# Mutating a minibinder against Unionidae lysozyme

The target is lysozyme from Unionidae: MFKLVYVVVLFMVQMPTGAIRKSSADISNECLHCICMVESDCKDPKCVMDLGSLSCGPYQIKDPYWNDCGKPGSSWKECASNKTCAENCMRQYRIRYQNRIGSCSRYCEFQARLHNGGPNGCTTRKSSTDVYWAKVKKCLETGLPWR

The starting minibinder: QPELTLEQVRQGYLQAAAQRDEYNERAGQPDEELSRIVQQMFRAMRQFAEVDQALQRRPTGALERRRAELSAQFQRLLRQAQQRYQELMRRLQQ

Predicted complex (target, then binder):
């Protein structure tokens, strides 16, 4: 009983808010750039129909994604078209699902697979995000568009 | 100073990005200066790669001068990144 109490206290102390916020700050600008290149060539195509629902802005954000990141800005479409707002949404989405990193590397792989595959993009849906991650990775390694 | 090849530019960027990521992991927070330098290196690598592709399709003196300028810029940024990284690693060991 006393050993269990010590273990519980240590685990509770090891879950600091600072580590969560540091994780959100680890999305590099080149990671964000390569994601928008894969999504839209970093342009603002407004909203595009994709598999039965709209994706909007340079990062092609869908309404449920915007809801999960805390609904920043005045609306989903307004936020998705504003690059600063969209990037903040991506950071908040990463924070919300930070415990879903699975076997992804911490930096751009996690962000890219999460963006493409949703909350399980690094876990149960990881294989479904392989092609998307390969495109982002090629952009990171070459400086050229993913193709 | 010899002009870098595209492969040398890519390897230089990948090294600097890995060093930034190593520091951020060990320190538990990003270094804003190193992150800014690595972002500038990535931008220079993109521009270098675009100019290099354009030269393969149609060589011009203007594009050759531009590639040489980007090579020199990248070399300065690589030195800055290495210096910052060494300083950051030294501070972590204190």
């Amino acid at each position: 009983m006393f050993k269990l109490v010590y273990v519980v206290v240590l685990f509770m102390v090891q879950m600091p808010t600072g580590a969560i916020r540091k994780s959100s700050a680890d999305i590099s600008n080149e990671c964000l750039h390569c994601i928008c290149m894969v999504e839209s060539d970093c342009k603002d195509p407004k909203c595009v129909m994709d598999l039965g629902s709209l994706s909007c802005g340079p990062y092609q954000i869908k309404d449920p994604y915007w809801n999960d990141c805390g609904k920043p800005g005045s609306s989903w479409k307004e936020c998705a078209s504003n690059k600063t707002c969209a990037e903040n949404c991506m950071r908040q989405y990463r924070i919300r699902y930070q415990n879903r990193i699975g076997s992804c590397s911490r930096y751009c792989e996690f962000q890219a697979r999460l963006h493409n595959g949703g909350p399980n993009g690094c876990t149960t849906r990881k294989s479904s995000t392989d092609v998307y991650w390969a495109k982002v990775k090629k952009c990171l390694e070459t400086g050229l568009p993913w193709r | 100073q010899p002009e870098l090849t595209l492969e040398q530019v890519r390897q230089g960027y990948l090294q600097a990005a890995a060093q930034r990521d190593e520091y951020n992991e060990r320190a538990g927070q990003p270094d804003e200066e190193l992150s800014r330098i690595v972002q500038q290196m990535f931008r220079a690598m993109r521009q270098f790669a675009e100019v290099d592709q354009a030269l393969q399709r149609r060589p011009t003196g203007a594009l050759e001068r531009r590639r040489a300028e980007l090579s020199a810029q990248f070399q300065r940024l690589l030195r800055q990144a290495q210096q910052r990284y060494q300083e950051l690693m030294r501070r972590l060991q204190q």

Every structure and binding effect described here is a computer prediction, not a measurement.

## p.Arg20Lys + p.Phe42Tyr

Q: What do two conservative mutations, one each in binder helices 1 and 2, do together?

A: They make a far poorer predicted binder than the starting design, which remains the incumbent. Arg20 forms a salt bridge with target Glu30, while Phe42 nestles against target Glu30, His33, Cys34 and Leu140. Lysine's shorter reach or tyrosine's extra hydroxyl could be responsible, but the mutant cannot be placed reliably on the target.

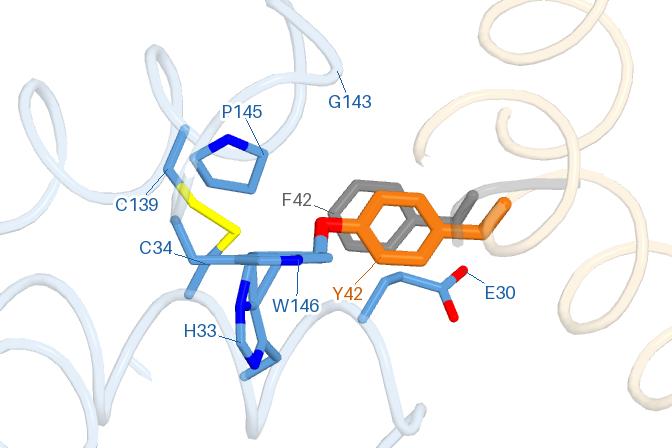
Close-up of p.Phe42Tyr, with the old side chain gray, the new one orange, and target residues including Glu30, His33 and Cys34 blue. Each close-up shows one of several predicted models, with close polar atoms joined by dashes; the text counts only contacts that most of the models share.

## p.Ala27Arg + p.Ala49Tyr

Q: How does the binder respond when two alanines grow?

A: It underperforms the incumbent in silico. Ala27 in helix 1 has no consistent partner, and Ala49 in helix 2 rests on target Leu144. Tyrosine may be too bulky there, or arginine unwelcome, but no dependable complex emerges to settle it.

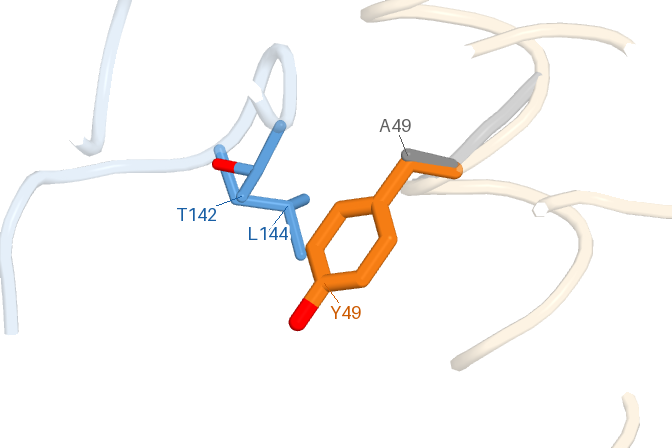
p.Ala49Tyr beside target Thr142 and Leu144, with the mutant overlaid on the incumbent's pose.

## p.Arg46Asp

Q: What follows a charge reversal at position 46 in helix 2?

A: The design is a much poorer predicted binder. Arg46 hydrogen-bonds to target His33 and lies against both it and Gly143. Aspartate is short as well as negative, so it probably cannot replace those contacts, though the mutant's binding mode is uncertain.

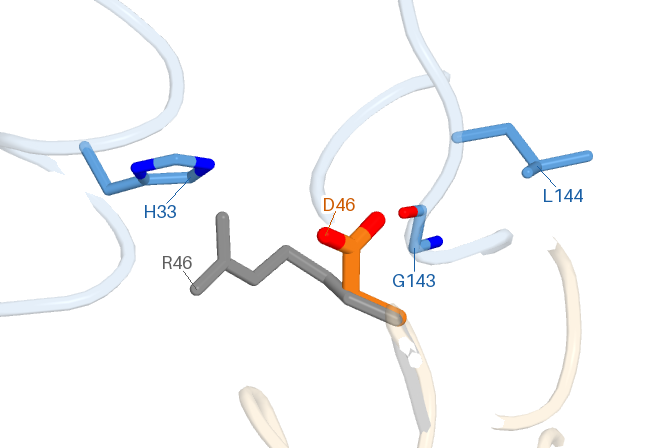
p.Arg46Asp near target His33, Gly143 and Leu144, superimposed on the incumbent's pose.

## p.Arg20Thr + p.Glu50Leu

Q: What happens when helices 1 and 2 each give up a charge?

A: This pair underperforms badly in silico, with no trustworthy placement on the target. Threonine cannot reproduce Arg20's salt bridge to target Glu30, whereas Glu50 only grazes target Leu144. The missing bridge is the likelier cause, although neither mutation is tested alone.

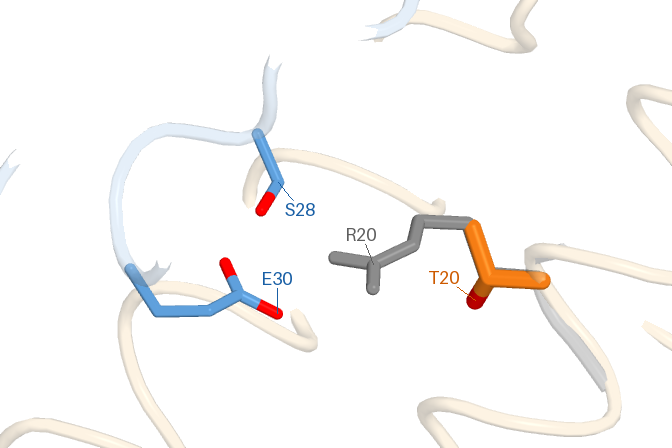
p.Arg20Thr with target Ser28 and Glu30, overlaid on the incumbent's pose.

## p.Tyr13Met + p.Glu25Ile

Q: How do two nonpolar replacements in helix 1 fare?

A: They roughly match the incumbent in silico and are not kept. Tyr13 presses against target Glu30 and hydrogen-bonds to it, while methionine hardly reaches it. Ile25 exchanges glutamate's salt bridge with target Arg106 and hydrogen bonds with target Tyr107 for simple packing against Arg106. Binder Met45 also slips off target Thr142. The contacts do not explain why these losses cost so little.

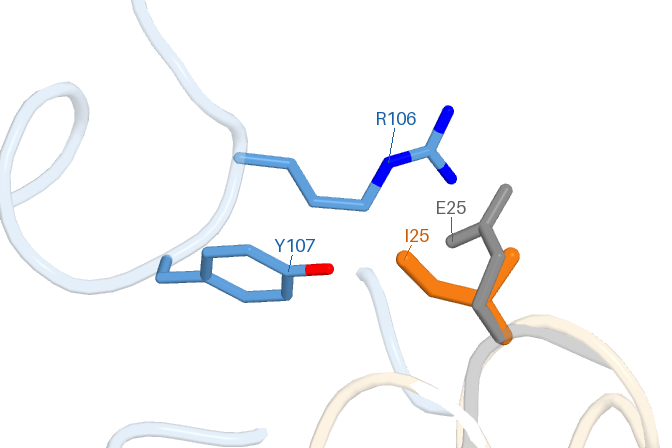
p.Glu25Ile beside target Arg106 and Tyr107, with the old binder overlaid on the new pose.

## p.Tyr13Phe

Q: What if position 13 keeps its ring and sheds only the hydroxyl?

A: The result is a far better predicted binder and becomes the incumbent. Phe13 still leans on target Glu30, without the hydrogen bond. Elsewhere, binder Glu25 gains packing against target Arg106, while Phe42 loses target Cys34 and Leu140, and Met45 loses its packing with target Thr142. These shifts offer no obvious reason for so large a gain. Perhaps stripping water from the hydroxyl costs more than its hydrogen bond repays.

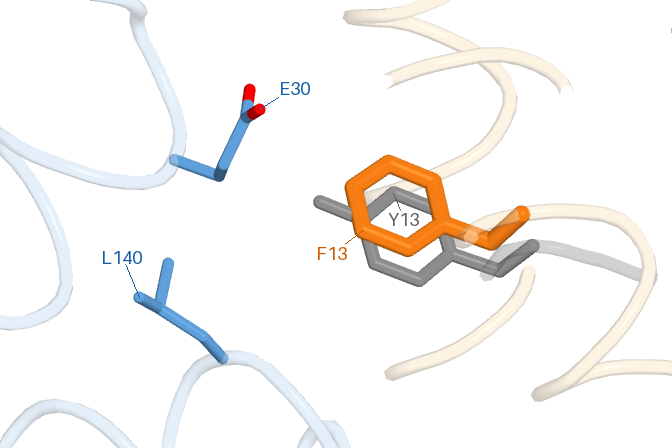
p.Tyr13Phe with target Glu30 and Leu140.

## p.Leu14Phe

Q: Does the next position along helix 1 suit a phenylalanine?

A: The design underperforms the incumbent by a wide margin in silico. Leu14 lies beside target Glu141 in the starting complex. A broader, stiffer side chain may not fit there, but the mutant yields no convincing complex to inspect.

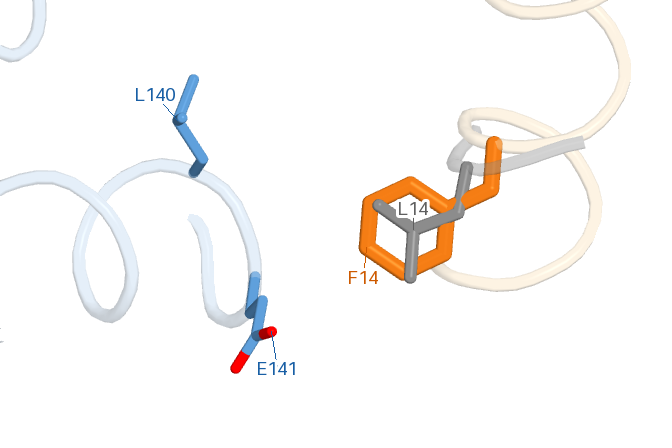
p.Leu14Phe near target Leu140 and Glu141.

## p.Met45Phe

Q: And a phenylalanine at position 45 in helix 2?

A: This one outperforms the incumbent in silico and is carried forward with Phe13. Met45 only skims target Leu140, Thr142 and Gly143, whereas Phe45 settles onto target Glu141, Thr142 and Gly143. A flat ring plausibly covers this helix end better than a flexible chain. Binder Arg10 shifts too, giving up its packing and hydrogen bond with target Thr142 to rest on Glu141.

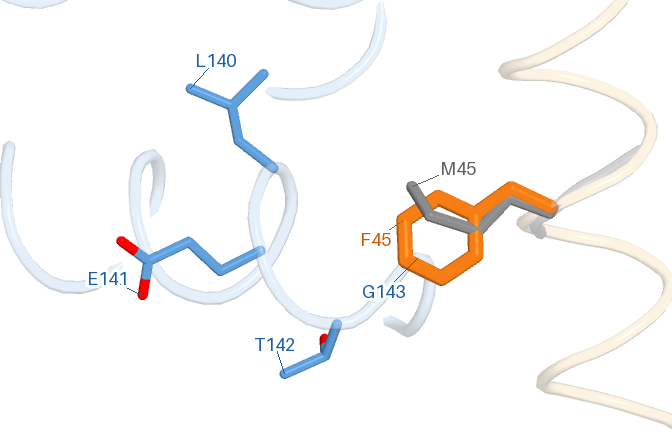
p.Met45Phe with target Leu140 through Gly143, the old binder superimposed on the new pose.

## p.Arg10Leu

Q: Can leucine stand in for arginine early in helix 1?

A: The swap gives a far poorer predicted binder, whose position on the target is unresolved. Arg10 lies against target Glu141, so its length and positive charge probably suit that acidic neighbour. Leucine offers less reach and no charge.

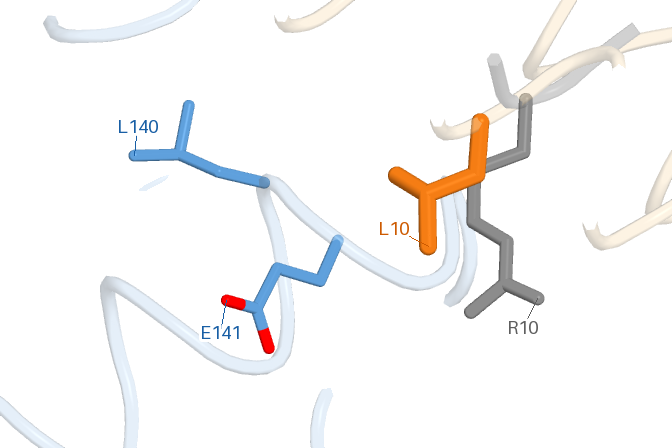
p.Arg10Leu beside target Leu140 and Glu141.

## p.Arg20Glu + p.Glu25Gln

Q: What comes of reversing one helix 1 charge and neutralizing another?

A: In silico, the design underperforms severely. The incumbent pairs Arg20 with target Glu30 and Glu25 with target Arg106. Glu20 would face a like charge, and Gln25 cannot form a salt bridge, though no reliable complex confirms either effect. Every design replacing Arg20 has fallen far behind, but always with a second mutation present.

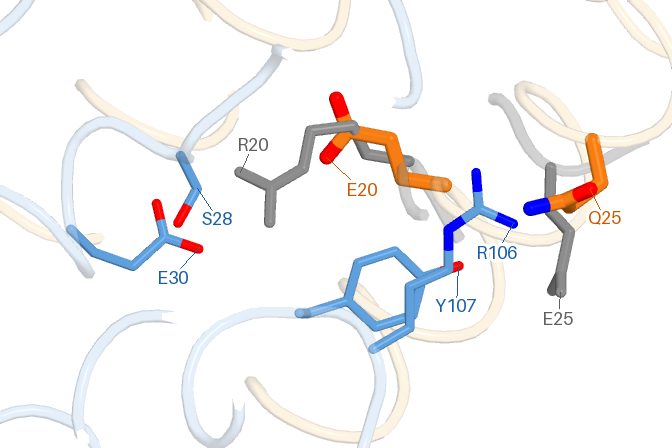
p.Arg20Glu + p.Glu25Gln with target Ser28, Glu30, Arg106 and Tyr107, overlaid on the incumbent's pose.

## p.Asp21Glu + p.Gln39Tyr

Q: How does a longer acid in helix 1 combine with a new ring in helix 2?

A: Together they make a better predicted binder, and both join the incumbent. Tyr39 keeps glutamine's contact with target Asn29 and extends to target Glu30. Glu21 stays against target Tyr107 but loses a backbone hydrogen bond to it and approaches the like-charged target Asp26.

Other binder residues engage as well: Ala17 meets target Tyr107, Asn24 hydrogen-bonds to target Asp26, and Gly28 bonds backbone to backbone with target Ser23. The broader contact may outweigh the repulsion, but neither mutation can be credited alone.

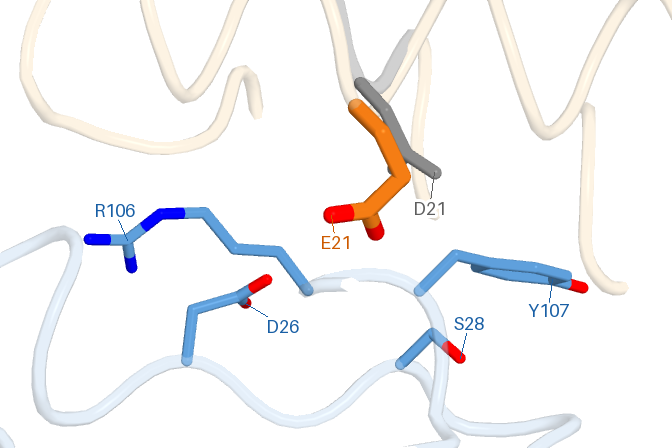
p.Asp21Glu among target Asp26, Ser28, Arg106 and Tyr107.

## p.Glu50Met

Q: What does methionine do in place of glutamate at position 50 of helix 2?

A: It performs on a par with the incumbent in silico and is not adopted. Both side chains merely brush target Leu144, suggesting that this position is too peripheral for the swap to matter.

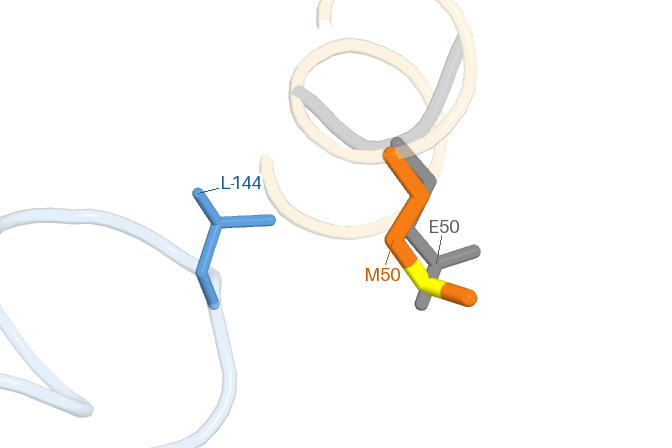
p.Glu50Met near target Leu144.

## p.Leu14Phe + p.Ala17Gly

Q: How does Phe14 fare with a glycine one helical turn away?

A: The combination is a much poorer predicted binder. Phe14 makes fuller contact with target Glu141 than leucine now does, but Gly17 loses alanine's contact with target Tyr107, and binder Gly28 loses a hydrogen bond to target Ser23. Glycine may also destabilize the helix. Since p.Leu14Phe is harmful alone in an earlier design, glycine need not be the cause.

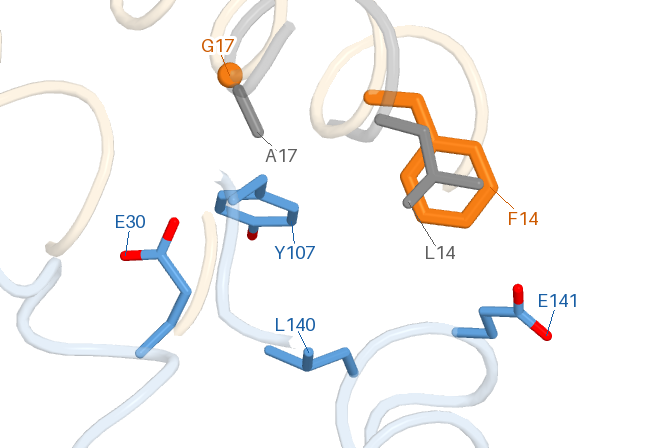
p.Leu14Phe + p.Ala17Gly with target Glu30, Tyr107, Leu140 and Glu141.

## p.Arg46Leu

Q: What about a hydrophobic residue at position 46 in helix 2?

A: It underperforms the incumbent heavily in silico. Leu46 still touches target His33 and Gly143. Binder Phe42 loses target Leu140, while binder Glu25, Gly28 and Ala49 gain contacts with target Arg21, Lys22 and Gly143, respectively. The contacts alone do not account for the drop. With aspartate also faring badly, arginine's charge or reach seems important.

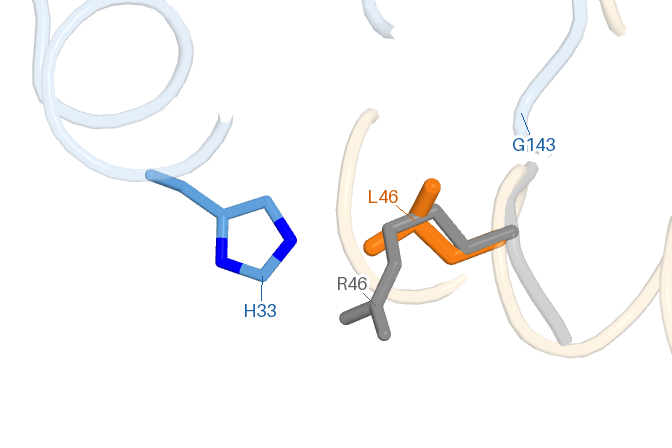
p.Arg46Leu beside target His33 and Gly143.

## p.Pro30Asp

Q: What if the proline in the loop between helices 1 and 2 becomes aspartate?

A: A poorer predicted binder results. Binder Pro30 rests against target Lys22 and Asp26, whereas aspartate loses that packing and puts a negative charge near Asp26. The hydrogen bond from binder Asn24 to Asp26 disappears, as does the backbone pairing of Gly28 with target Ser23, although binder Glu21 no longer sits close to Asp26. Repulsion and a looser loop are both plausible causes.

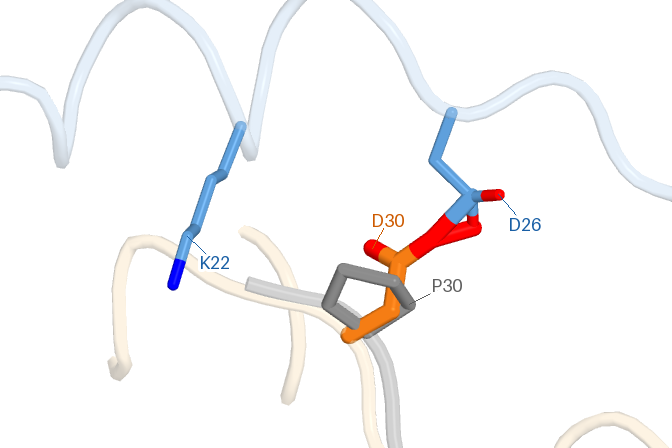
p.Pro30Asp with target Lys22 and Asp26.

## p.Phe42Arg

Q: Can arginine take over from the ring at position 42 in helix 2?

A: The design greatly underperforms in silico, leaving its binding mode unclear. Phe42 fits among target Glu30, His33, Cys34 and Leu140. Arginine might in principle pair with that glutamate, but this partly nonpolar patch appears to prefer a plain ring, consistent with the earlier design containing Tyr42.

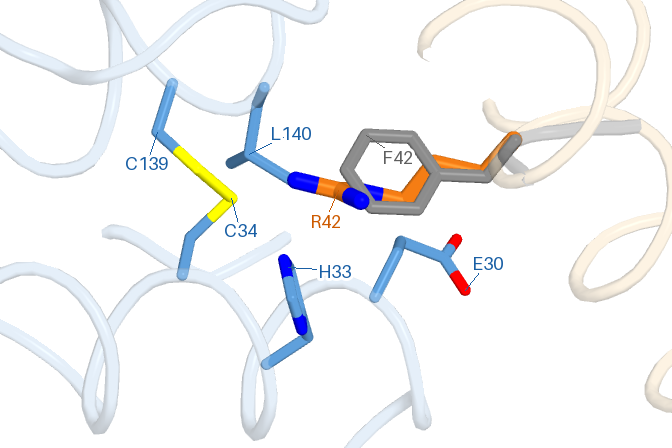
p.Phe42Arg among target Glu30, His33, Cys34, Cys139 and Leu140, superimposed on the incumbent's pose.

## p.Tyr13Phe + p.Asp21Glu + p.Gln39Tyr + p.Met45Phe

The best design carries these four mutations and is a far better predicted binder than the start, with a confidently modelled interface.

Its sequence: QPELTLEQVRQGFLQAAAQREEYNERAGQPDEELSRIVYQMFRAFRQFAEVDQALQRRPTGALERRRAELSAQFQRLLRQAQQRYQELMRRLQQ

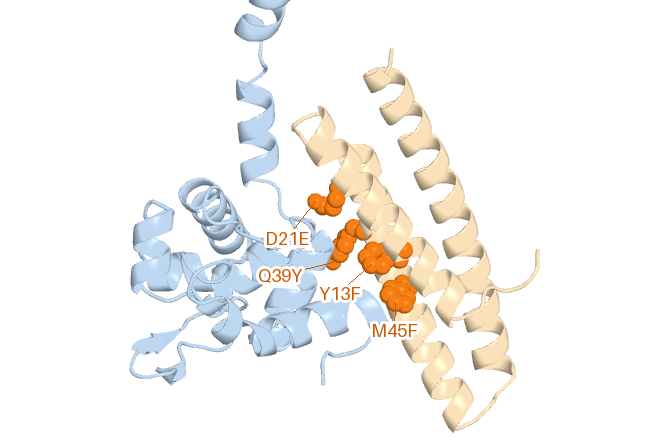
The whole final complex, with the target pale blue, the binder pale orange and the side chains that differ from the start as orange spheres.

## What this lysozyme wants from a binder

The predictions favor aromatic side chains against the target's helices. Binder Phe13 meets target Glu30, Phe42 covers the patch around target His33 and Leu140, and Phe45 spans target Glu141 to Gly143. Tyr39, favored in combination with Glu21, lies on target Asn29 and Glu30.

They also favor keeping long, positive side chains: Arg10 by target Glu141, Arg46 by target His33, and probably Arg20, whose salt bridge in the final model is with target Asp26 instead of Glu30. In the binder's loop, Pro30 suits target Lys22 and Asp26.

The changes to avoid, as predicted, are phenylalanine at binder position 14, a hydroxyl on the ring at 13, arginine at 42, aspartate at 30 or 46, and leucine at 10 or 46.